Interviewer: The target is a DUF5659 domain-containing protein from Leifsonia sp. 71-9: MTRQEALDIMQNEDLEQFAFFGLPYHPNRVLIYKRGAQWIVENTDERAAPGATRTFVSEEGALDLFVERLRLSAVE

The starting antibody Fv, numbered sequentially along its heavy (HC) and light (LC) chains, is: VH: EVQLVESGGGLVQPGGSLRLSCAASGFTLSDYYIHWVRQAPGKGLEWVAVIYPSWRVTAYADSVKGRFTISADTSKNTAYLQMNSLRAEDTAVYYCARAEDDGDILIVYWGQGTLVTVSS VL: DIQMTQSPSSLSASVGDRVTITCRASQDIYGQLAWYQQKPGKAPKLLIYSASSLQSGVPSRFSGSGSGTDFTLTISSLQPEDFATYYCQQYYDYISTFGQGTKVEIK

Designer: All structures and binding outcomes here are computed, not measured.

Interviewer: What do HC R56K, HC D102E and LC Y92R do together?

Designer: HC Arg56 engages target Gln4, Leu7 and Asp8, HC Asp102 has no steady partner, and LC Tyr92 rests against target His26 and Pro27. Predicted binding is weaker, with no reliable pose. Lysine keeps the charge but may not reproduce arginine's hydrogen bonds.

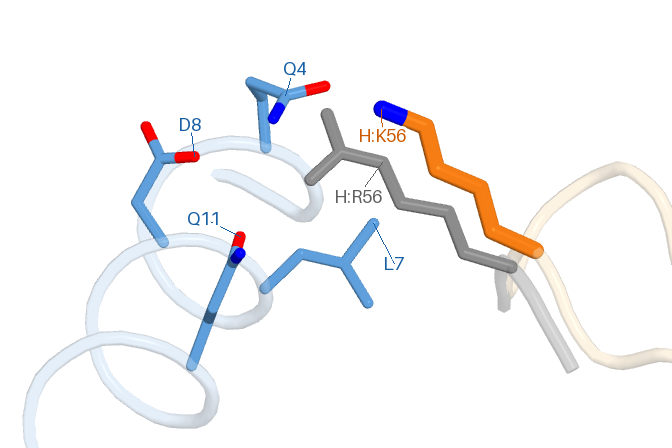
HC R56K beside target Gln4, Leu7, Asp8 and Gln11, with the old side chain gray, the new orange and target residues blue. Dashes in these pictures mark polar contacts in a single prediction; the text goes by what most predictions agree on, which may be fewer bonds.

Interviewer: And HC A99G with HC I105F?

Designer: Ala99 makes no lasting contact, while Ile105 touches target Pro24 and pairs backbones with Leu23. This variant outperforms in silico and becomes the reference. HC Phe105 keeps the pairing and meets target Phe20 and His26. Aromatic packing probably helps, though Gly99 could contribute indirectly.

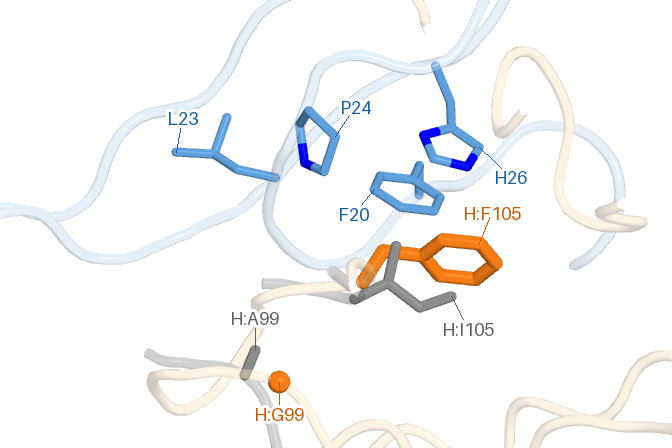
HC I105F and A99G with target Phe20, Leu23, Pro24 and His26.

Interviewer: What about HC F105L and LC Y94N?

Designer: Both original rings lie against target Phe20, and LC Tyr94 also hydrogen-bonds to the target's Ala19 backbone. The pair is predicted to be strongly deleterious, and the pose becomes uncertain. Removing both rings may leave Phe20 poorly covered.

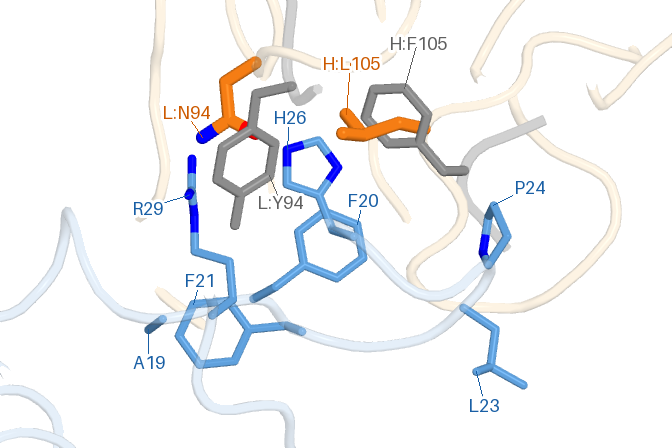
HC F105L and LC Y94N near target Ala19, Phe20 and His26.

Interviewer: How do HC Y33Q and HC L106W fare?

Designer: HC Tyr33 covers target Phe20 and Phe21 and hydrogen-bonds to the latter's backbone; HC Leu106 grazes target Pro24. Predicted binding is much weaker, without a dependable pose. Glutamine lacks the ring, and tryptophan may crowd the loop.

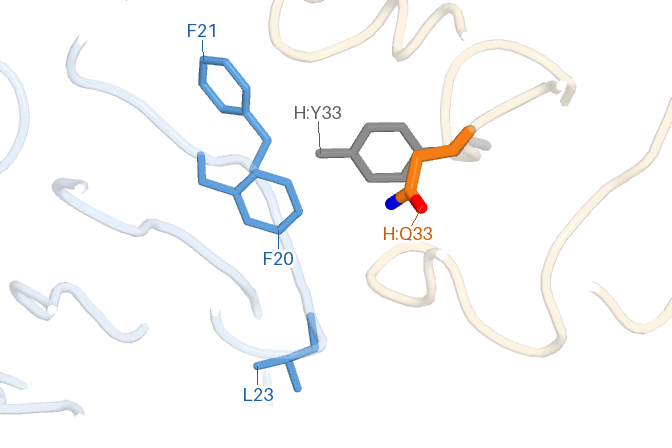
HC Y33Q laid onto the reference pose, with target Phe20, Phe21 and Leu23.

Interviewer: What happens with HC G103E, HC D104S and LC Y91H?

Designer: HC Gly103 pairs backbones with target Leu23, which HC Asp104 only brushes, and LC Tyr91 sits against target Pro24. The variant underperforms badly in silico. No trustworthy pose emerges, so contacts cannot explain why.

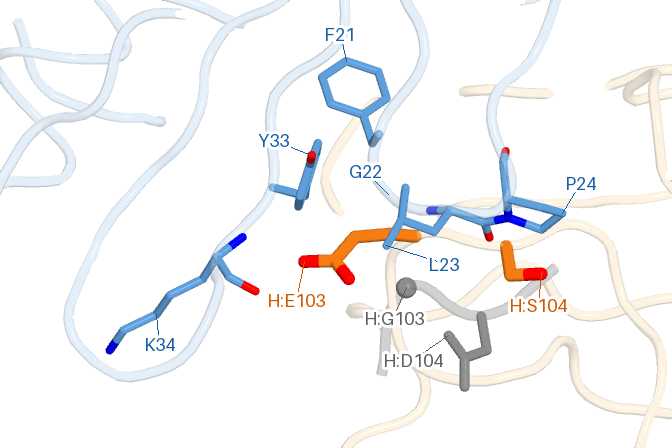
HC G103E and D104S laid onto the reference pose, near target Leu23, Tyr33 and Lys34.

Interviewer: And HC G103E and LC Y91H with HC I107P?

Designer: The first two start from those same contacts, and Ile107 has no steady one. Predicted binding is much stronger, making this the reference. HC Glu103 retains the Leu23 pairing, lies along target Tyr33 and Lys34, hydrogen-bonds to the Lys34 backbone and forms a salt bridge with Arg35. LC His91 still meets target Pro24. The previous variant shares both replacements, so context matters: HC Pro107, itself making no steady contact, may shape the loop favorably.

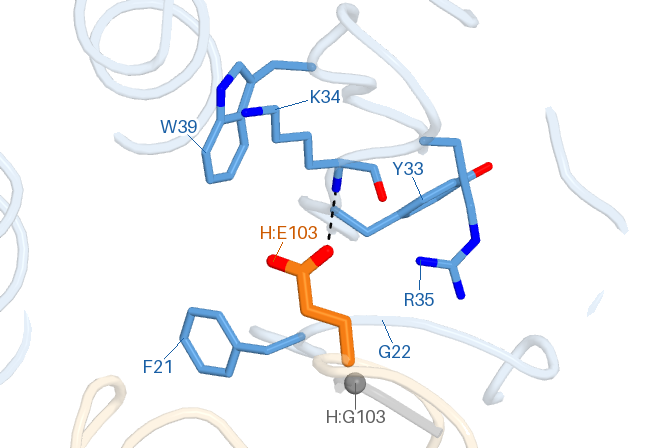
HC G103E with target Tyr33, Lys34 and Arg35.

Interviewer: What of HC D102L, HC E103Q and LC Y30R?

Designer: HC Asp102 skims target Arg35, HC Glu103 holds the contacts just described, and LC Tyr30 leans on target Arg47. The combination is predicted to be strongly deleterious. HC Gln103 keeps the backbone bonds but loses the salt bridge, HC Leu102 finds no partner, and LC Arg30 reaches target Pro27 and Glu46. Removing two acids near the target's basic Lys34 and Arg35 plausibly hurts.

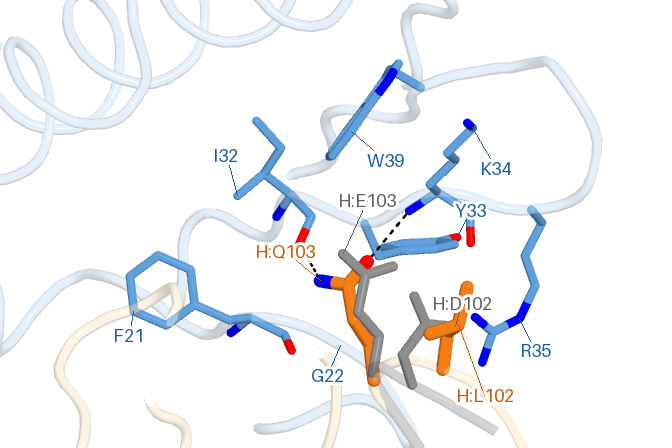
HC E103Q and D102L near target Tyr33, Lys34 and Arg35.

Interviewer: How about HC D104S with LC Y94H?

Designer: HC Asp104 now has a salt bridge to target Arg35, and LC Tyr94 touches target Phe20, His26 and Arg29. Predicted binding is stronger, and both replacements enter the reference. HC Ser104 only grazes target Leu23, and LC His94 hardly reaches target Arg29. The reduced contacts don't explain the gain.

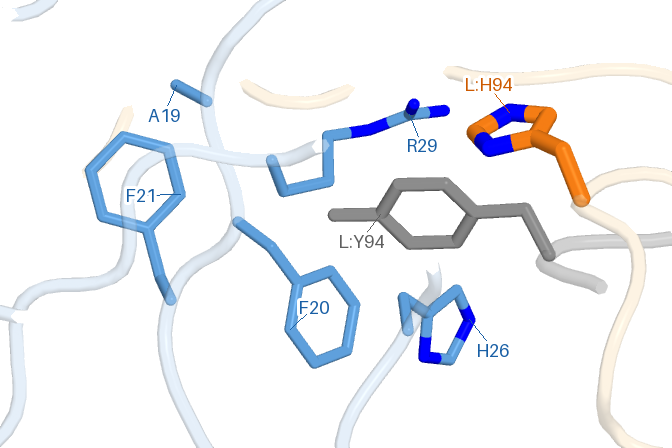
LC Y94H near target Phe20, His26 and Arg29.

Interviewer: What do HC R56Q and HC S104D do?

Designer: Arg56 lies along target Leu7 and pairs with Asp8, while Ser104 brushes target Leu23. The variant falls far short in silico and has no convincing pose. Glutamine cannot form the salt bridge, though the restored aspartate may also matter.

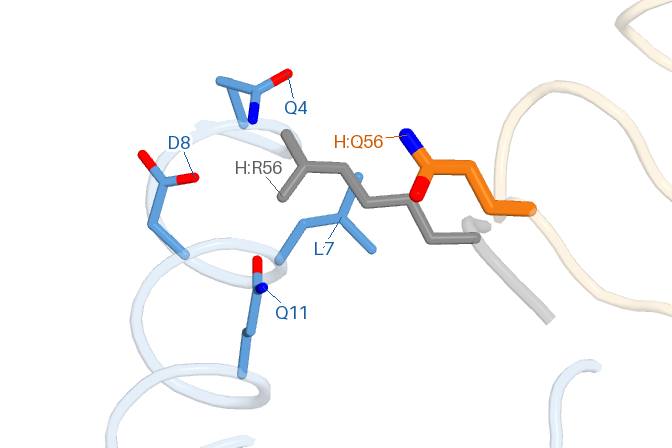
HC R56Q with target Gln4, Leu7, Asp8 and Gln11.

Interviewer: And HC S104P with LC Y92N?

Designer: Ser104 has only that light touch; LC Tyr92 rests on target Pro27 and hydrogen-bonds to the Glu46 backbone. Predicted binding is far weaker, with the pose unresolved. Proline may distort the segment pairing with target Leu23, and asparagine offers little surface to Pro27.

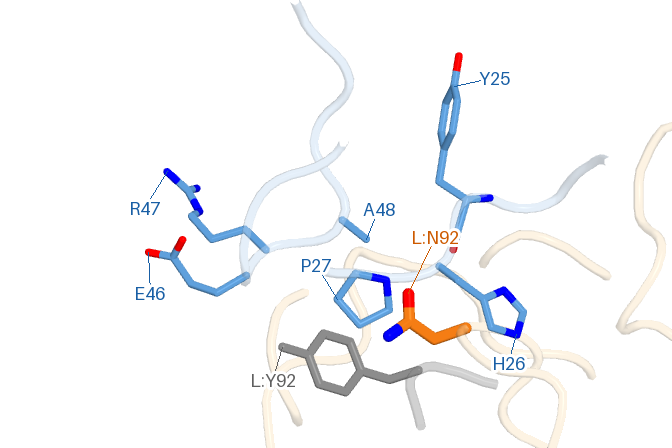
LC Y92N laid onto the reference pose, near target His26, Pro27 and Glu46.

Interviewer: What follows from HC Y33H and LC Y30G?

Designer: These tyrosines cover target Phe20 and Phe21, and target Arg47, respectively. Replacing them is predicted to be highly deleterious. Both smaller residues scarcely reach those partners, and the hydrogen bond to Phe21 disappears. HC Glu103 trades its backbone bonds for a salt bridge with target Arg35, which apparently cannot offset the lost packing.

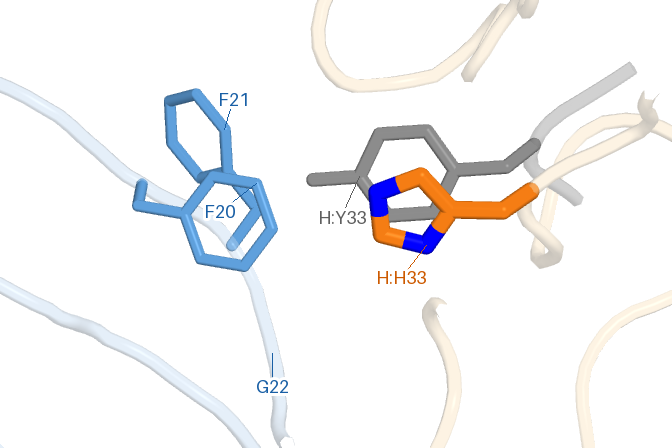
HC Y33H with target Phe20, Phe21 and Gly22.

Interviewer: What about LC Q32E and LC H94Y?

Designer: Gln32 touches target Ala48, and His94 skims target Arg29. This variant underperforms in silico. LC Glu32 keeps its contact and LC Tyr94 regains target Phe20, but HC Tyr33 loses Phe20 and HC Phe105 loses target His26. The returning ring may disturb its neighbors, or the added charge may be unwelcome.

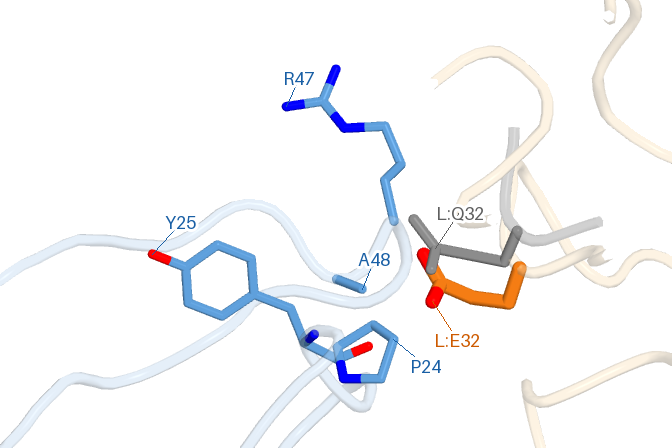
LC Q32E with target Pro24, Tyr25, Arg47 and Ala48.

Interviewer: How does HC W55T with HC R56V compare?

Designer: Trp55 nestles among target Arg3, Phe21, Ile32 and Leu63, and Arg56 engages target Leu7 and Asp8. Predicted binding is much weaker, and no pose is credible. These short side chains probably can neither fill the largely hydrophobic patch nor replace the salt bridge.

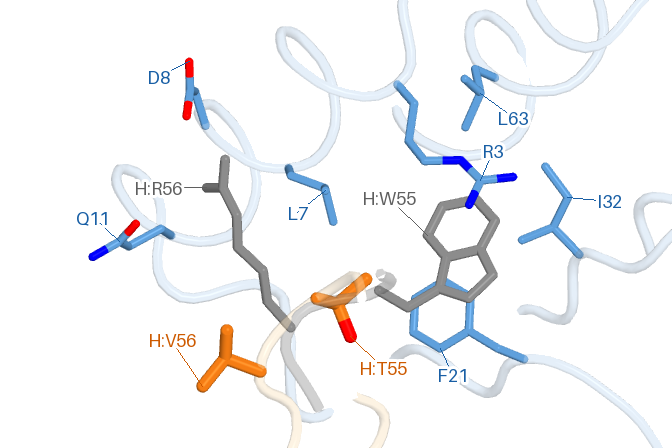
HC W55T and R56V laid onto the reference pose, near target Arg3, Asp8, Phe21, Ile32 and Leu63.

Interviewer: And HC S104H with HC F105L?

Designer: Ser104 brushes target Leu23, while Phe105 pairs backbones with it and contacts target Phe20 and His26. The variant underperforms markedly in silico. HC His104 gains target Gly22, Leu23 and Tyr33, but HC Glu103 loses its backbone bonds and its hold on target Tyr33. HC Leu105 no longer reaches His26. Histidine seems to displace its neighbor's interactions.

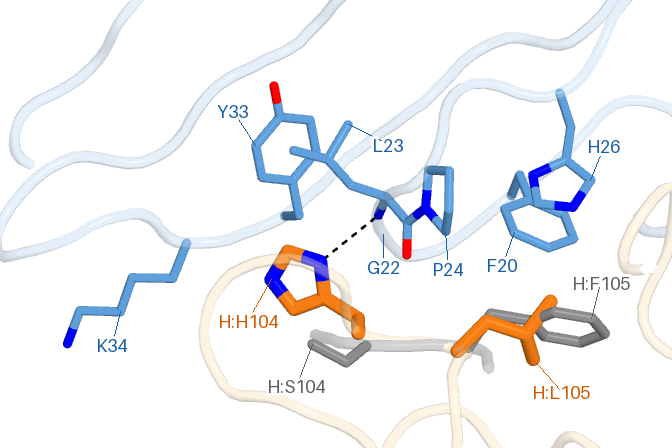
HC S104H and F105L near target Phe20, Leu23, His26 and Tyr33.

Interviewer: What happens with HC Y52W and HC S54T?

Designer: Tyr52 lies against target Phe21, and Ser54 lightly touches target Arg3 and Leu7. The prediction is strongly deleterious, with no settled pose. Both replacements add bulk where space may be tight.

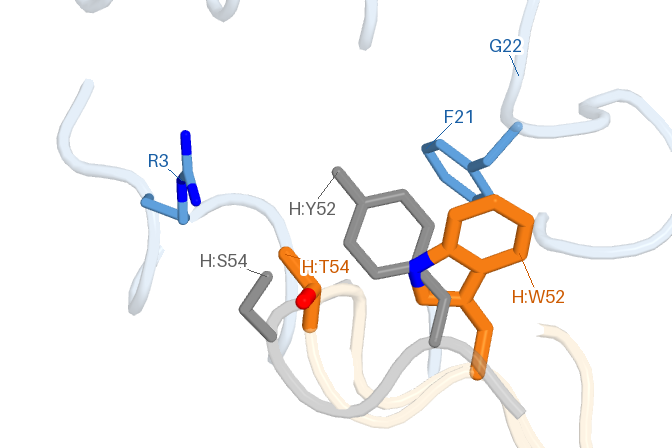
HC Y52W and S54T with target Arg3, Phe21 and Gly22.

Interviewer: What about HC Y33F, HC F105T and LC Y92G?

Designer: HC Tyr33 contacts target Phe20 and Phe21, HC Phe105 target Phe20, Leu23 and His26, and LC Tyr92 target Pro27 and Glu46. Predicted binding drops sharply, leaving the pose in doubt. A hydrogen-bonding hydroxyl and two rings vanish together, and any could be responsible.

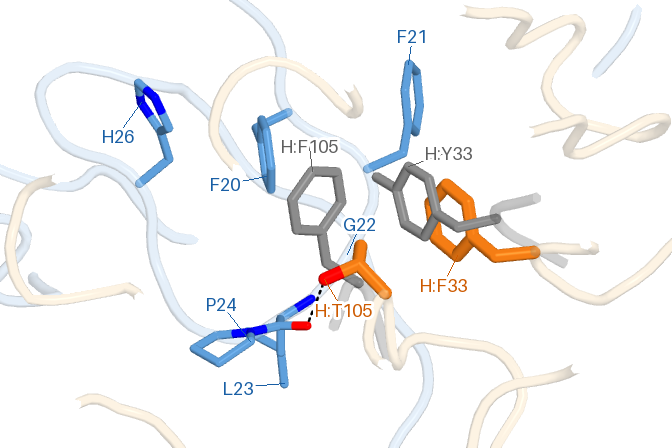
HC F105T and Y33F near target Phe20, Phe21, Leu23 and His26.

Interviewer: Which design is best overall?

Designer: The reference carrying HC A99G, G103E, D104S, I105F and I107P, plus LC Y91H and Y94H. Its modelled interface is confident, and its predicted binding is far stronger than the start's: VH: EVQLVESGGGLVQPGGSLRLSCAASGFTLSDYYIHWVRQAPGKGLEWVAVIYPSWRVTAYADSVKGRFTISADTSKNTAYLQMNSLRAEDTAVYYCARGEDDESFLPVYWGQGTLVTVSS VL: DIQMTQSPSSLSASVGDRVTITCRASQDIYGQLAWYQQKPGKAPKLLIYSASSLQSGVPSRFSGSGSGTDFTLTISSLQPEDFATYYCQQHYDHISTFGQGTKVEIK

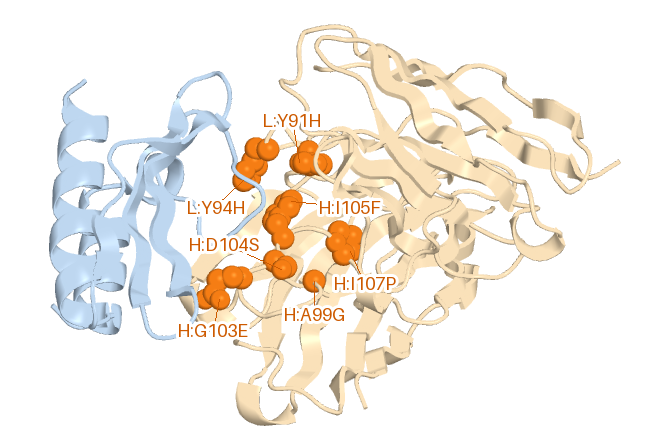
The final complex, with the target pale blue, the binder pale orange and side chains differing from the start as orange spheres.

Interviewer: What does this target want from a binder?

Designer: The predictions favor aromatic cover for the target's loop from Phe20 to Pro27: HC Tyr33, Tyr52 and Phe105 around Phe20, Phe21 and His26, and LC His91 and Tyr92 on Pro24 and Pro27. HC Glu103 and Phe105 pair backbones with target Leu23, and the glutamate extends toward Lys34, apparently helped by HC Pro107. At the edges, they favor bulky HC Trp55 against target Ile32 and Leu63, positive HC Arg56 opposite target Asp8, and LC Tyr30 on target Arg47.

They disfavor shrinking the rings at HC 33, 55 and 105 or LC 30 and 92, replacing HC Arg56, neutralizing HC 102 and 103, and enlarging HC 52, 54 or 104. Every variant combines replacements, so each preference is an inference, and extra contacts alone do not guarantee stronger predicted binding.